Biochemist: The target is RNA 2',3'-cyclic phosphodiesterase from Spirochaetales, possibly just one domain of it, and the binder is a 63-residue minibinder. All structures and binding effects discussed here are computed, not measured, so experiments could disagree.
Target sequence: MRLFYALTFDEQTLRSLSQIQDTLQPLLLKGRRTAINNLHLTLSFLGEQDPRLLANLTKGLQKLPCDPISLEFSQLGMFTKPGGNIIWLGITKSQQLRTLQSYLVSMLKELPVQFTDSPFTEHVTLFRNAHLVSLPETTRLNCSIQAIRLMHSHQVQGVLTYTPISSNYLSEK
Starting binder sequence: MRKLTMTRAERRELERLVRRYRFFSKGSGDYEQFHAAKAQTAMEAMAKTNLGAAIEFRRRMLQ

Computed backbone of the complex, before any changes:
């Protein structure tokens, strides 16, 4: 199973992300928009994992702190690749988020989990295979997290789908 | 191009980026596509300022 840990957003934050995507859509020459149910911030990429590890991975998820996480979206970015570019929205550096990610990685090192070369760059992918003439400026916006989730990355009827296997919902303030 | 050859540090960085690109370009998910694209963008930036990097980038990436 292809697995990763991610932060997913509350409803208001998802609306803000969709509004940014709506603003960008008419500026695209081509591109594939990230579906609302696929919008996320990856904490740790695990790649292909033995399904027998799911119980341990869920247990580790439930040990993570559930205090509220408030982040800030920063700038739009674009990376070049063959077939079209990746358009993404950055996250303002947060010590809370970096500490959470480091704690998660430390717990994973105690499990029989194989993952290497797993960089962490705080972002949300908005479009793939995209051609955009120029990136507009964005206003810094609040980013509120609903849950930390263990996600299964798979194809459902040929569509890339991220399905939550287990979730740690953050406390409301 | 402003420079003709890469330093040892620049050569190591290019090699690191090539390996990262090759590793992640095999996957179809957002994480893999992001990190493959990030690596390629970084290599293209090196190539713009260094002819040795441009030659090596073209050699490795068009194969």
């Amino acid at each position: 199973m292809r697995l990763f840990y991610a932060l997913t957003f509350d409803e208001q934050t998802l609306r803000s992300l969709s509004q940014i995507q709506d603003t960008l859509q008419p500026l695209l020459l081509k591109g594939r928009r990230t579906a609302i149910n696929n919008l996320h911030l990856t904490l740790s990429f695990l790649g292909e994992q033995d399904p027998r590890l799911l119980a341990n991975l869920t247990k580790g998820l439930q040990k993570l702190p559930c205090d509220p996480i408030s982040l800030e979206f920063s700038q739009l970015g674009m990376f070049t690749k063959p077939g079209g570019n990746i358009i993404w929205l950055g996250i303002t550096k947060s010590q809370q988020l970096r500490t959470l990610q480091s704690y998660l990685v430390s717990m994973l090192k105690e499990l029989p989990v194989q993952f290497t070369d797993s960089p962490f760059t705080e972002h949300v992918t908005l479009f793939r295979n995209a051609h955009l003439v120029s990136l507009p400026e964005t206003t810094r916006l609040n980013c509120s997290i609903q849950a930390i989730r263990l996600m299964h990355s798979h194809q459902v009827q040929g569509v890339l789908t991220y399905t939550p296997i287990s979730s740690n919902y953050l406390s409301e303030k | 191009m402003r420079k003709l050859t890469m330093t040892r540090a620049e050569r190591r960085e290019l090699e690191r980026l090539v390996r990262r690109y090759r590793f992640f370009s095999k996957g179809s998910g957002d994480y893999e596509q992001f990190h493959a694209a990030k690596a390629q963008t970084a290599m293209e930036a090196m190539a713009k300022t260094n002819l040795g990097a441009a030659i090596e980038f073209r050699r490795r990436m068009l194969q």
The first trial makes three swaps in the binder: Arg20 to Val on helix 1, with Tyr31 to Met and Thr41 to Ser on helix 2. How do you rate them as a modification to binding?

Structural biologist: Harmful, most likely, and by a large predicted margin, so the starting design remains the parent. There, Arg20 forms a salt bridge with target Asp117, Tyr31 lies against target Thr42, Phe45 and Pro119, and Thr41 hydrogen-bonds to the backbone of target Thr80. The model can't place the variant with confidence, so its new contacts are unknown. Valine's lack of charge opposite Asp117 may be part of the problem, but the three swaps aren't separated.

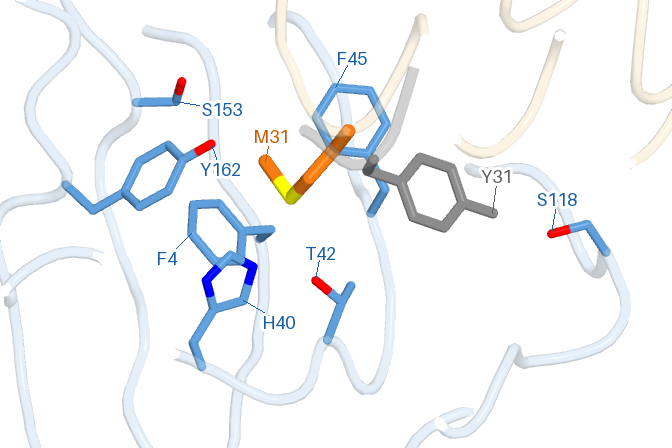
Close-up of Tyr31 to Met, with the old side chain in gray, the new one in orange and target residues, including Thr42 and Phe45, in blue. Here and below, any dashes link polar atoms that lie close in one sampled model; some don't hold up in repeat predictions, and the text doesn't count them.

Biochemist: Next is a single swap in the loop before helix 2, Gly29 to Asp. Tell me if it compromises binding.

Structural biologist: It doesn't; it is predicted to strengthen it, and Asp29 joins the parent. Glycine makes only slight contact with target Leu160 and Tyr162. Aspartate forms a salt bridge with target Arg2, a hydrogen bond to target Ser153 and a contact with target Phe45. Its negative charge probably suits the positive Arg2.

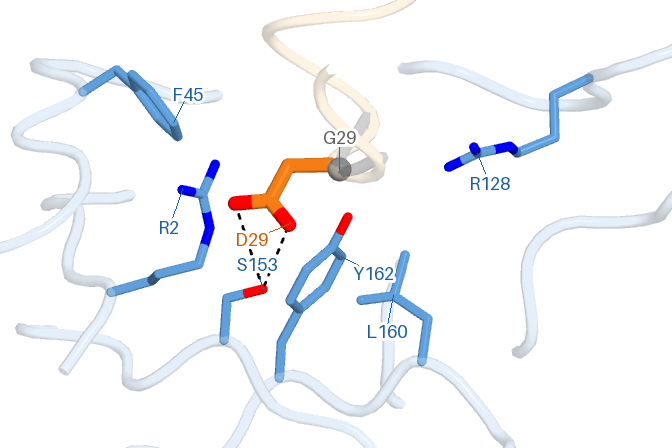
Close-up of Gly29 to Asp, with target Arg2, Phe45 and Ser153.

Biochemist: Now Lys38 to Thr, on helix 2. Does it compromise binding relative to the parent?

Structural biologist: Yes, it is predicted to compromise it, so Lys38 stays. The lysine touches target Phe79 and hydrogen-bonds to target Thr121; threonine keeps only the Phe79 contact. Nearby, Ala37 loses target Ile86 and Thr41 loses its bond to the Thr80 backbone. Threonine is probably too short to replace lysine's reach.

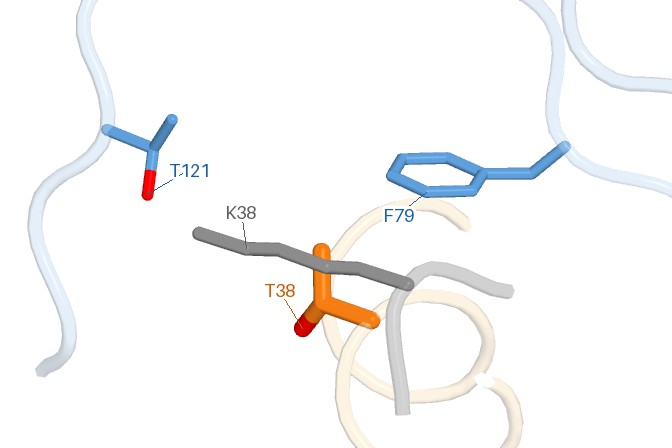
Close-up of Lys38 to Thr, with target Phe79 and Thr121.

Biochemist: Rate this trio: Ser28 to Ile in the loop, plus His35 to Arg and Ala37 to Gln on helix 2.

Structural biologist: Harmful, most likely, with a large predicted loss; none is kept. Yet the local contacts look respectable. Residue 28 keeps its backbone hydrogen bond to target Arg128, and isoleucine adds target Gln155 and Leu160. Arg35 trades a contact with target Pro119 for a hydrogen bond to target Ser118. Gln37 keeps alanine's contacts with target Phe79, Lys81 and Ile86 and adds a bond to the Ile86 backbone. Arg20 and Phe24 do lose Pro119, but the contacts don't really explain so large a drop.

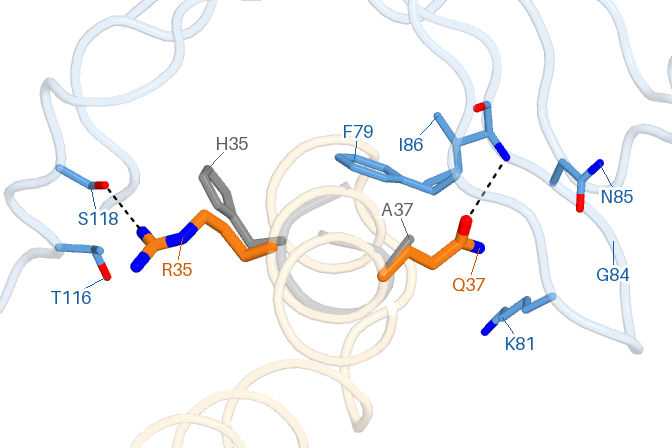
Close-up of Ala37 to Gln and His35 to Arg, with target Phe79, Ile86 and Ser118.

Biochemist: Another trio: Phe24 to Arg on helix 1, Asp29 to Lys in the loop and Gln33 to Val on helix 2. Tell me if it compromises binding.

Structural biologist: Yes, binding is compromised, severely so in the predictions, and the parent is unchanged. In the parent, Phe24 touches target Pro119, Asp29 holds Arg2 and Ser153, and Gln33 hydrogen-bonds to target Lys81 while resting on Arg128. No reliable placement emerges for the variant. Lys29 would bring a positive charge towards positive Arg2, a plausible contributor, though the trio hides each swap's share.

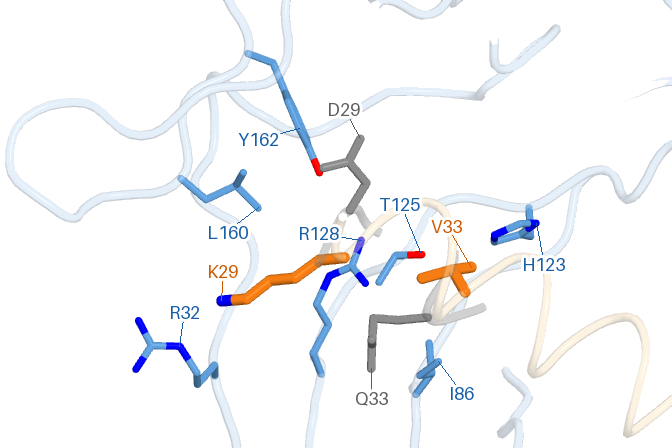
Close-up of Asp29 to Lys and Gln33 to Val, with target Ile86, Arg128 and Tyr162.

Biochemist: This trial takes Asp29 back to Gly, with His35 to Gln and Gln40 to Trp on helix 2. Does the set compromise binding relative to the parent?

Structural biologist: No, it's a predicted improvement, and all three swaps carry forward. Gly29 gives up the Arg2, Phe45 and Ser153 contacts, and Gln35 has no lasting contact where His35 touched Pro119. Trp40, however, sits firmly against target Thr80, Lys81 and Pro82, which glutamine only grazed. Elsewhere, Arg20 gains a hydrogen bond to Ser118 and Tyr31 reaches target Thr116. Tryptophan's larger surface may outweigh the losses, but no variant isolates it.

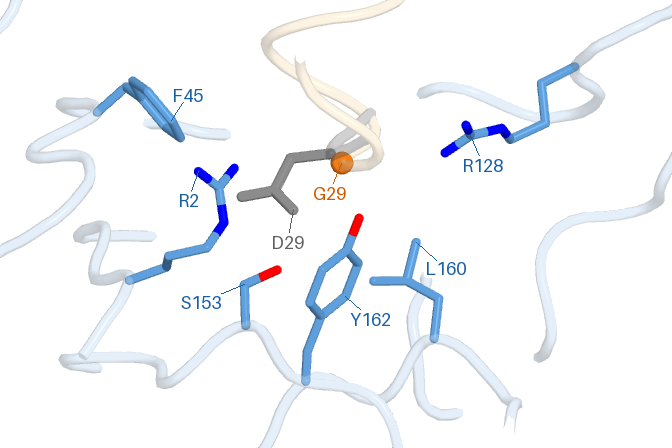
Close-up of Asp29 to Gly, with target Arg2, Phe45 and Ser153.

Biochemist: Now Gly29 to Asp again, together with Trp40 to Asn. How do you rate the pair?

Structural biologist: Beneficial, most likely; both enter the parent. Asp29 regains Phe45 and the Ser153 hydrogen bond, this time without the Arg2 salt bridge. Asn40 keeps Thr80 and Lys81 and adds a hydrogen bond to the Thr80 backbone. It gives up Pro82, which Met61 on helix 3 now touches. Two polar side chains finding polar partners may explain the gain, though the pair isn't separated.

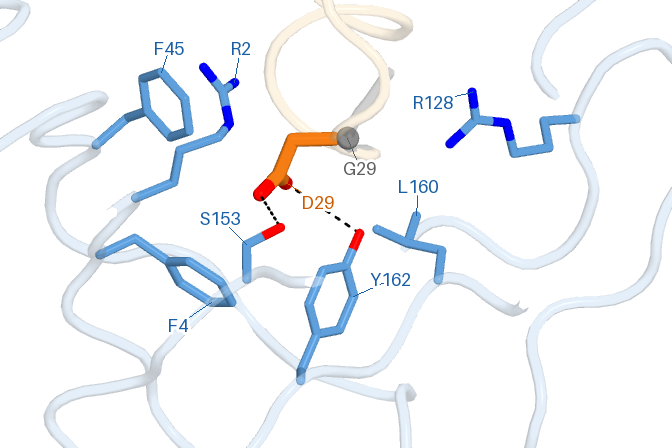
Close-up of Gly29 to Asp, with target Phe45, Ser153 and Tyr162.

Biochemist: Three swaps on helix 2: Asp30 to Trp, Ala37 to Lys and Glu44 to Pro. Tell me if they compromise binding.

Structural biologist: Yes, by a wide predicted margin, and the parent stands. Asp30 is heavily engaged there: a salt bridge with Arg128, side-chain and backbone hydrogen bonds to Tyr162, and contact with target Thr125. Ala37 sits by Phe79, Lys81 and Ile86, and Glu44 hydrogen-bonds to Thr80. The variant's pose is too uncertain to read. Proline tends to disrupt helices, which may matter here, but the swaps come together.

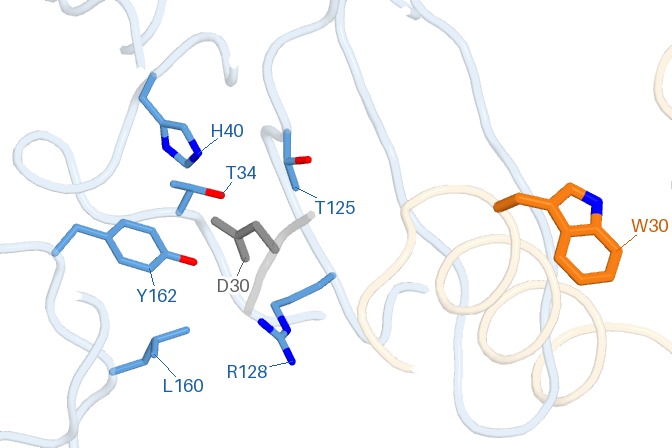
Close-up of Asp30 to Trp, the variant laid onto the earlier design's pose, with target Thr125, Arg128 and Tyr162.

Biochemist: Asp29 to Leu, Tyr31 to His and Gln33 to Glu come next. Does this trio compromise binding relative to the parent?

Structural biologist: Yes, it is predicted to compromise it badly, so none is adopted. Leu29 touches target Phe4, Phe45, Ser153 and Tyr162 but loses the hydrogen bond to Ser153. His31 keeps Thr42 and Phe45 but not Thr116. Glu33 gains a salt bridge with Arg128 and gives up Lys81, while Arg20 loses Ser118. Leucine can't replace aspartate's polar bond, one possible factor among three swaps.

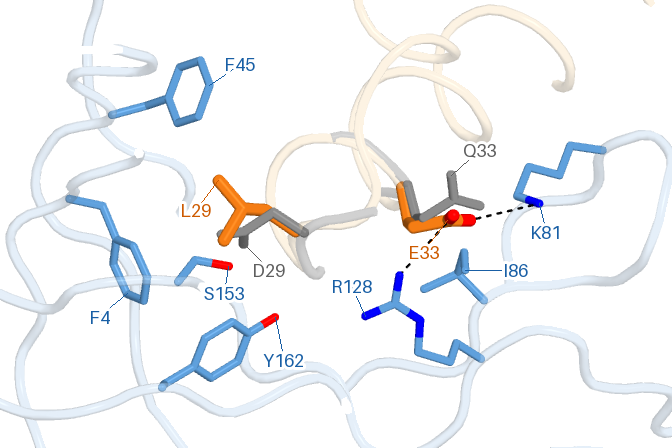
Close-up of Asp29 to Leu and Gln33 to Glu, with target Phe45, Lys81 and Arg128.

Biochemist: A single swap, Tyr31 to Phe. Rate it.

Structural biologist: Neutral, most likely; the predictions put it about level, and the parent keeps tyrosine. Both side chains rest on Thr42, Phe45 and Thr116. The ring survives and only the hydroxyl goes, which has no listed hydrogen bond in this parent, so little change is reasonable.

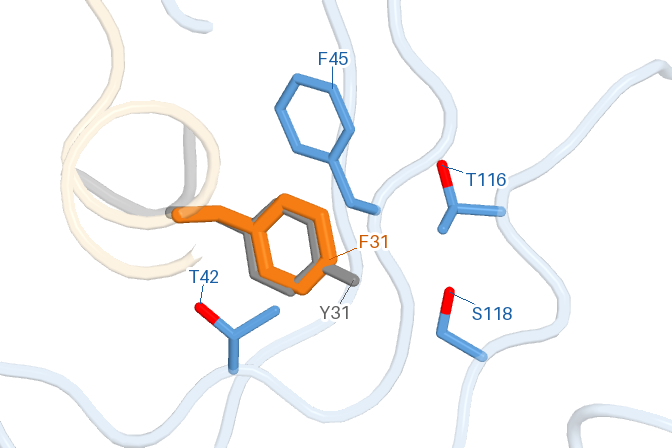
Close-up of Tyr31 to Phe, with target Thr42, Phe45 and Thr116.

Biochemist: Two neighbors on helix 2, Asp30 to Ala and Tyr31 to Glu. Tell me if they compromise binding.

Structural biologist: Yes, binding is predicted to weaken, and the parent holds. Ala30 keeps just the backbone hydrogen bond to Tyr162; the Arg128 salt bridge, the side-chain bond and the Thr125 contact all go. Glu31 keeps Thr42 and Phe45 but drops Thr116. Ser28 and Gln33 also lose their hold on Arg128. Alanine has no charge to offer that arginine, a likely contributor, though Glu31 may share the blame.

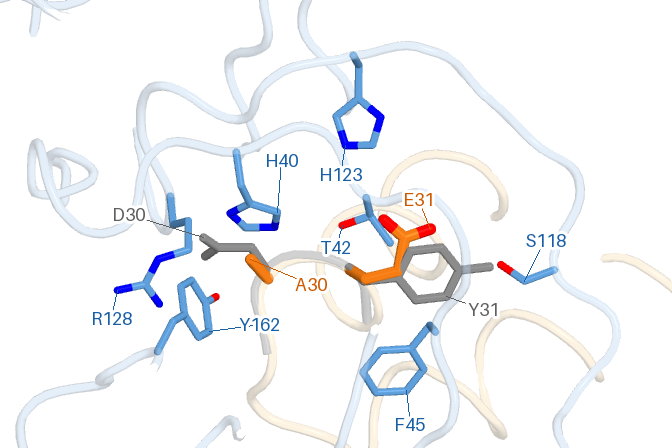
Close-up of Asp30 to Ala and Tyr31 to Glu, with target Phe45, Arg128 and Tyr162.

Biochemist: Lys38 again, alone, this time to Leu. Does it compromise binding relative to the parent?

Structural biologist: Yes, and the predicted loss is large, so lysine remains. The parent's Lys38 combines contact with Phe79 and a hydrogen bond to Thr121. The leucine variant has no trustworthy pose to compare. Leucine could still offer a greasy surface to Phe79, but it has no polar end for Thr121, which probably hurts.

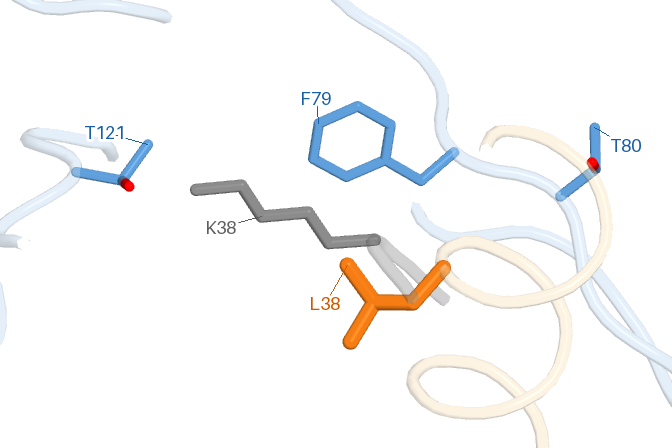
Close-up of Lys38 to Leu, the variant laid onto the earlier design's pose, with target Phe79 and Thr121.

Biochemist: Asp29 to Tyr, Asp30 to Glu and Asn40 to Gln, all together. How do you rate them?

Structural biologist: Harmful, most likely, and strongly so; the parent is kept. Tyr29 touches Arg2 and Phe45 and hydrogen-bonds to target Glu48, but loses Ser153. Glu30 keeps a bond to Tyr162 and contact with Arg128, without the salt bridge. Gln40 only skims Thr80, Lys81 and Pro82, losing asparagine's bond to the Thr80 backbone. The longer side chains at 30 and 40 may fit less well, even with similar chemistry, but the trio can't settle that.

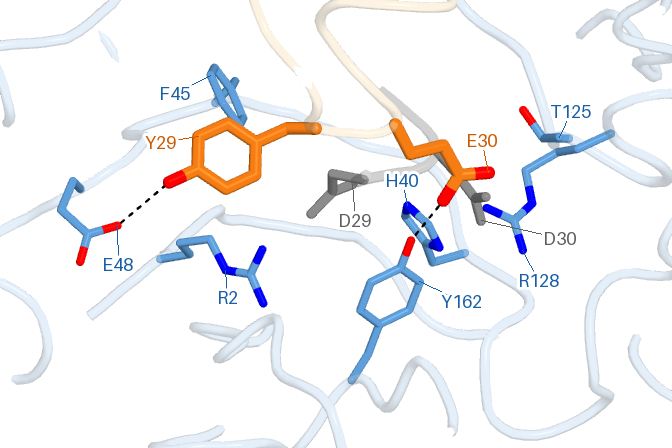
Close-up of Asp30 to Glu and Asp29 to Tyr, with target Arg2, Glu48 and Arg128.

Biochemist: Tyr31 to Glu returns, now paired with Ala37 to Met. Tell me if the pair compromises binding.

Structural biologist: Yes, severely by prediction, and neither is kept. Glu31 again loses Thr116. Met37 keeps all of alanine's contacts and adds Thr80, yet losses appear around it: Arg20 to Ser118, Tyr21 on helix 1 to Pro82, and Gln33's hydrogen bond to Lys81. Methionine's extra bulk may disturb its surroundings, but the pairing leaves that open.

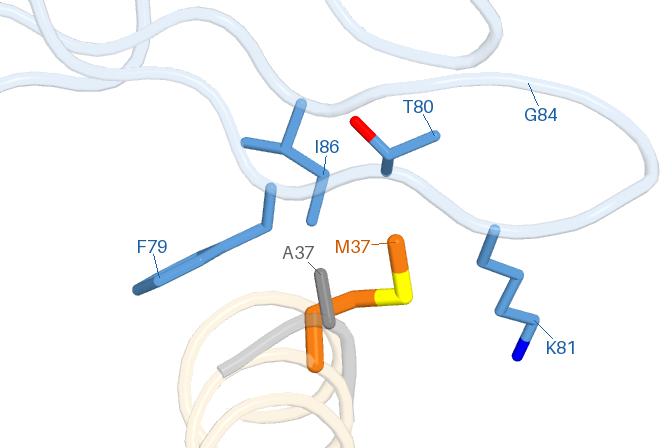
Close-up of Ala37 to Met, with target Phe79, Thr80 and Ile86.

Biochemist: Lys38 to Asp with Met61 to Gln on helix 3. Does the pair compromise binding relative to the parent?

Structural biologist: Yes, it is predicted to be worse, so both original residues stay. Asp38 still touches Phe79 but loses the Thr121 hydrogen bond, Gln61 makes only passing contact with Pro82, and Arg20 loses Ser118. Aspartate is much shorter than lysine, which may explain the missing bond; how much Gln61 adds is unknown.

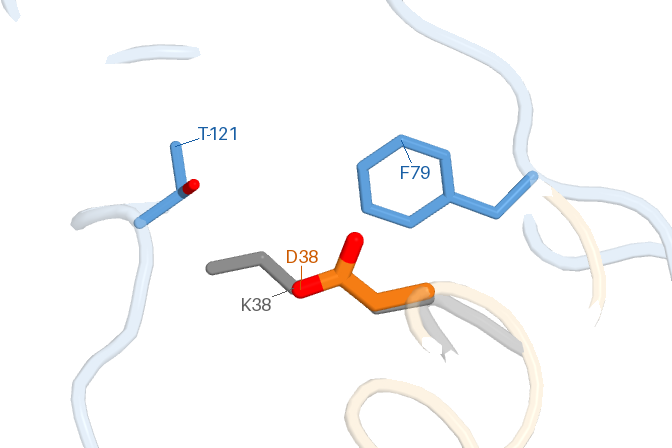
Close-up of Lys38 to Asp, with target Phe79 and Thr121.

Biochemist: Asp29 to Glu, on its own. Rate it.

Structural biologist: Neutral, most likely, with the two predicted about equal; aspartate stays in the parent. Glutamate keeps the Ser153 hydrogen bond and the Phe45 contact, and adds a salt bridge with Arg2. Retaining the negative charge probably preserves what matters, though the extra salt bridge brings no clear predicted gain.

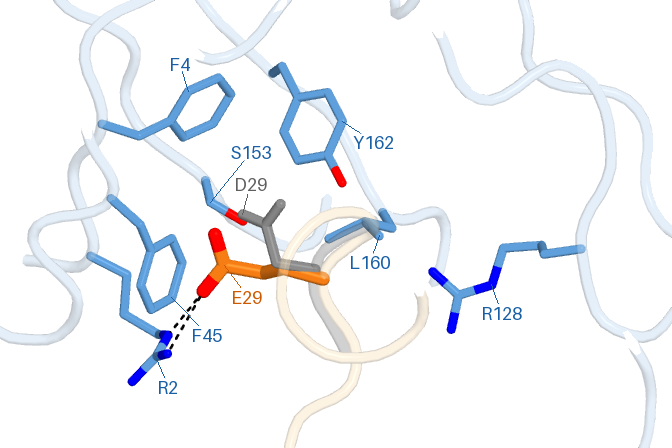
Close-up of Asp29 to Glu, with target Arg2, Phe45 and Ser153.

Biochemist: Tyr21 to Val on helix 1, with Ala37 to Thr on helix 2. Tell me if they compromise binding.

Structural biologist: Yes, with a large predicted loss, and the parent is unchanged. Tyr21 rests on Pro82, whereas Val21 finds no stable partner on the target. Thr37 keeps alanine's contacts and adds Thr80, but Gln33 loses contact with Lys81 and Asn40 with Thr80. Valine is probably too small to cover Pro82, though Thr37 could also be at fault.

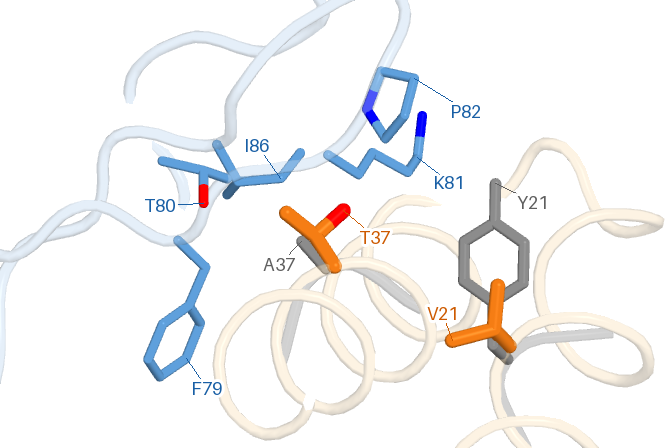
Close-up of Ala37 to Thr and Tyr21 to Val, with target Phe79, Pro82 and Ile86.

Biochemist: Arg20 to Leu, Asp30 to Val and Lys38 to Tyr. Does this trio compromise binding relative to the parent?

Structural biologist: Yes, heavily, according to the predictions, so all three originals remain. They supply Arg20's hydrogen bond to Ser118, Asp30's links to Arg128 and Tyr162, and Lys38's bond to Thr121. The model offers no dependable pose for the variant. Valine's missing charge opposite Arg128 is a likely factor, but not an isolated one.

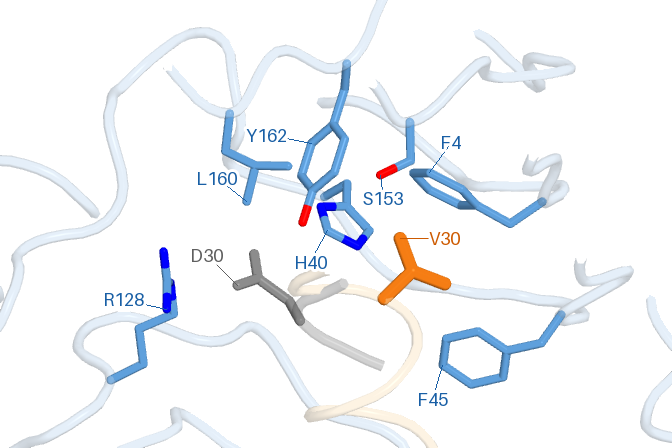
Close-up of Asp30 to Val, with target Phe45, Arg128 and Tyr162.

Biochemist: Phe34 to Met, a single swap on helix 2. How do you rate it?

Structural biologist: Harmful, most likely, so the parent keeps phenylalanine. Phe34 sits among target Phe79, Trp88, Thr121 and His123. Met34 keeps all but Thr121 and gains Ile86, while Gln35 picks up a hydrogen bond to Thr121. With contacts so similar, the loss may reflect the missing aromatic ring beside target aromatics.

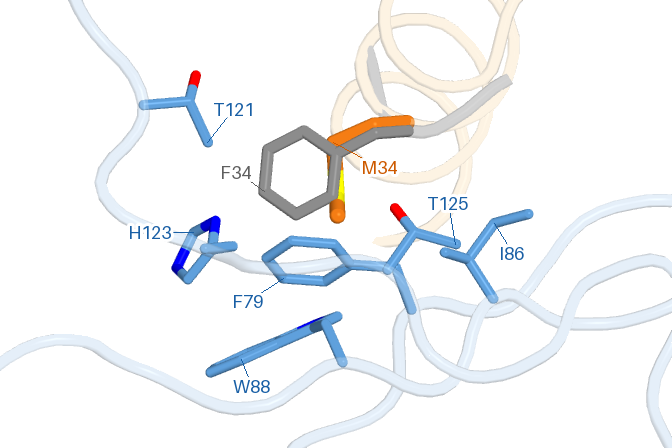
Close-up of Phe34 to Met, with target Phe79, Trp88 and His123.

Biochemist: Which design comes out on top, and what does this target want from a binder?

Structural biologist: The best is the parent from the Gly29 to Asp and Trp40 to Asn trial, predicted far better than the start. It differs from the start by Asp29, Gln35 and Asn40.
Final binder sequence: MRKLTMTRAERRELERLVRRYRFFSKGSDDYEQFQAAKANTAMEAMAKTNLGAAIEFRRRMLQ

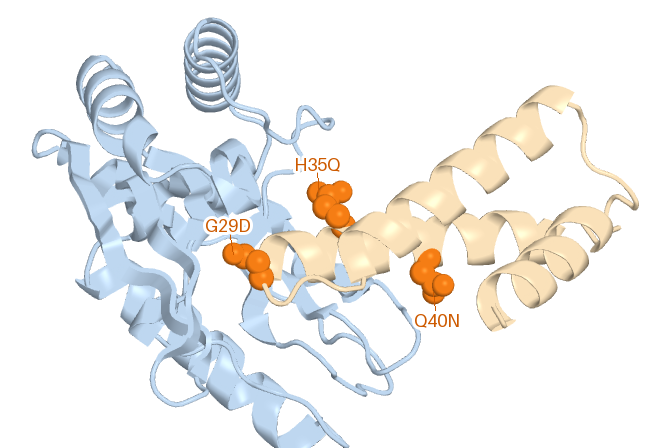
The whole final complex, with the target in pale blue, the binder in pale orange and side chains that differ from the start as orange spheres.

Structural biologist: Helix 2 and the loop before it carry most of the interface. The clearest lessons come from single swaps. At 38, the predictions favor lysine, long enough to pass Phe79 and polar enough to bond Thr121; avoid short or purely greasy replacements. At 34 they favor phenylalanine over methionine. At 31 they accept tyrosine or phenylalanine, while methionine, histidine and glutamate appear only in losing combinations. At 29 they favor a negative side chain, aspartate or glutamate, near Ser153 and Arg2, though glycine was tolerated in one improving trio.

Biochemist: And where does doubt remain?

Structural biologist: Wherever swaps came together. Asp30 looks valuable for Arg128 and Tyr162, since every replacement sits in a losing set, even glutamate. Ala37 likewise: glutamine, lysine, methionine and threonine all lose in company, so keeping it small is the cautious choice. Arg20 and Tyr21 also look worth keeping, for Ser118 and Pro82. At 40, asparagine and tryptophan both appear in improving sets, so a firm hold on Thr80 and Lys81 seems to matter more than one particular side chain. Glu32, which pairs with Arg2, was never varied. Finally, added contacts alone are a poor guide: several losing sets gained some.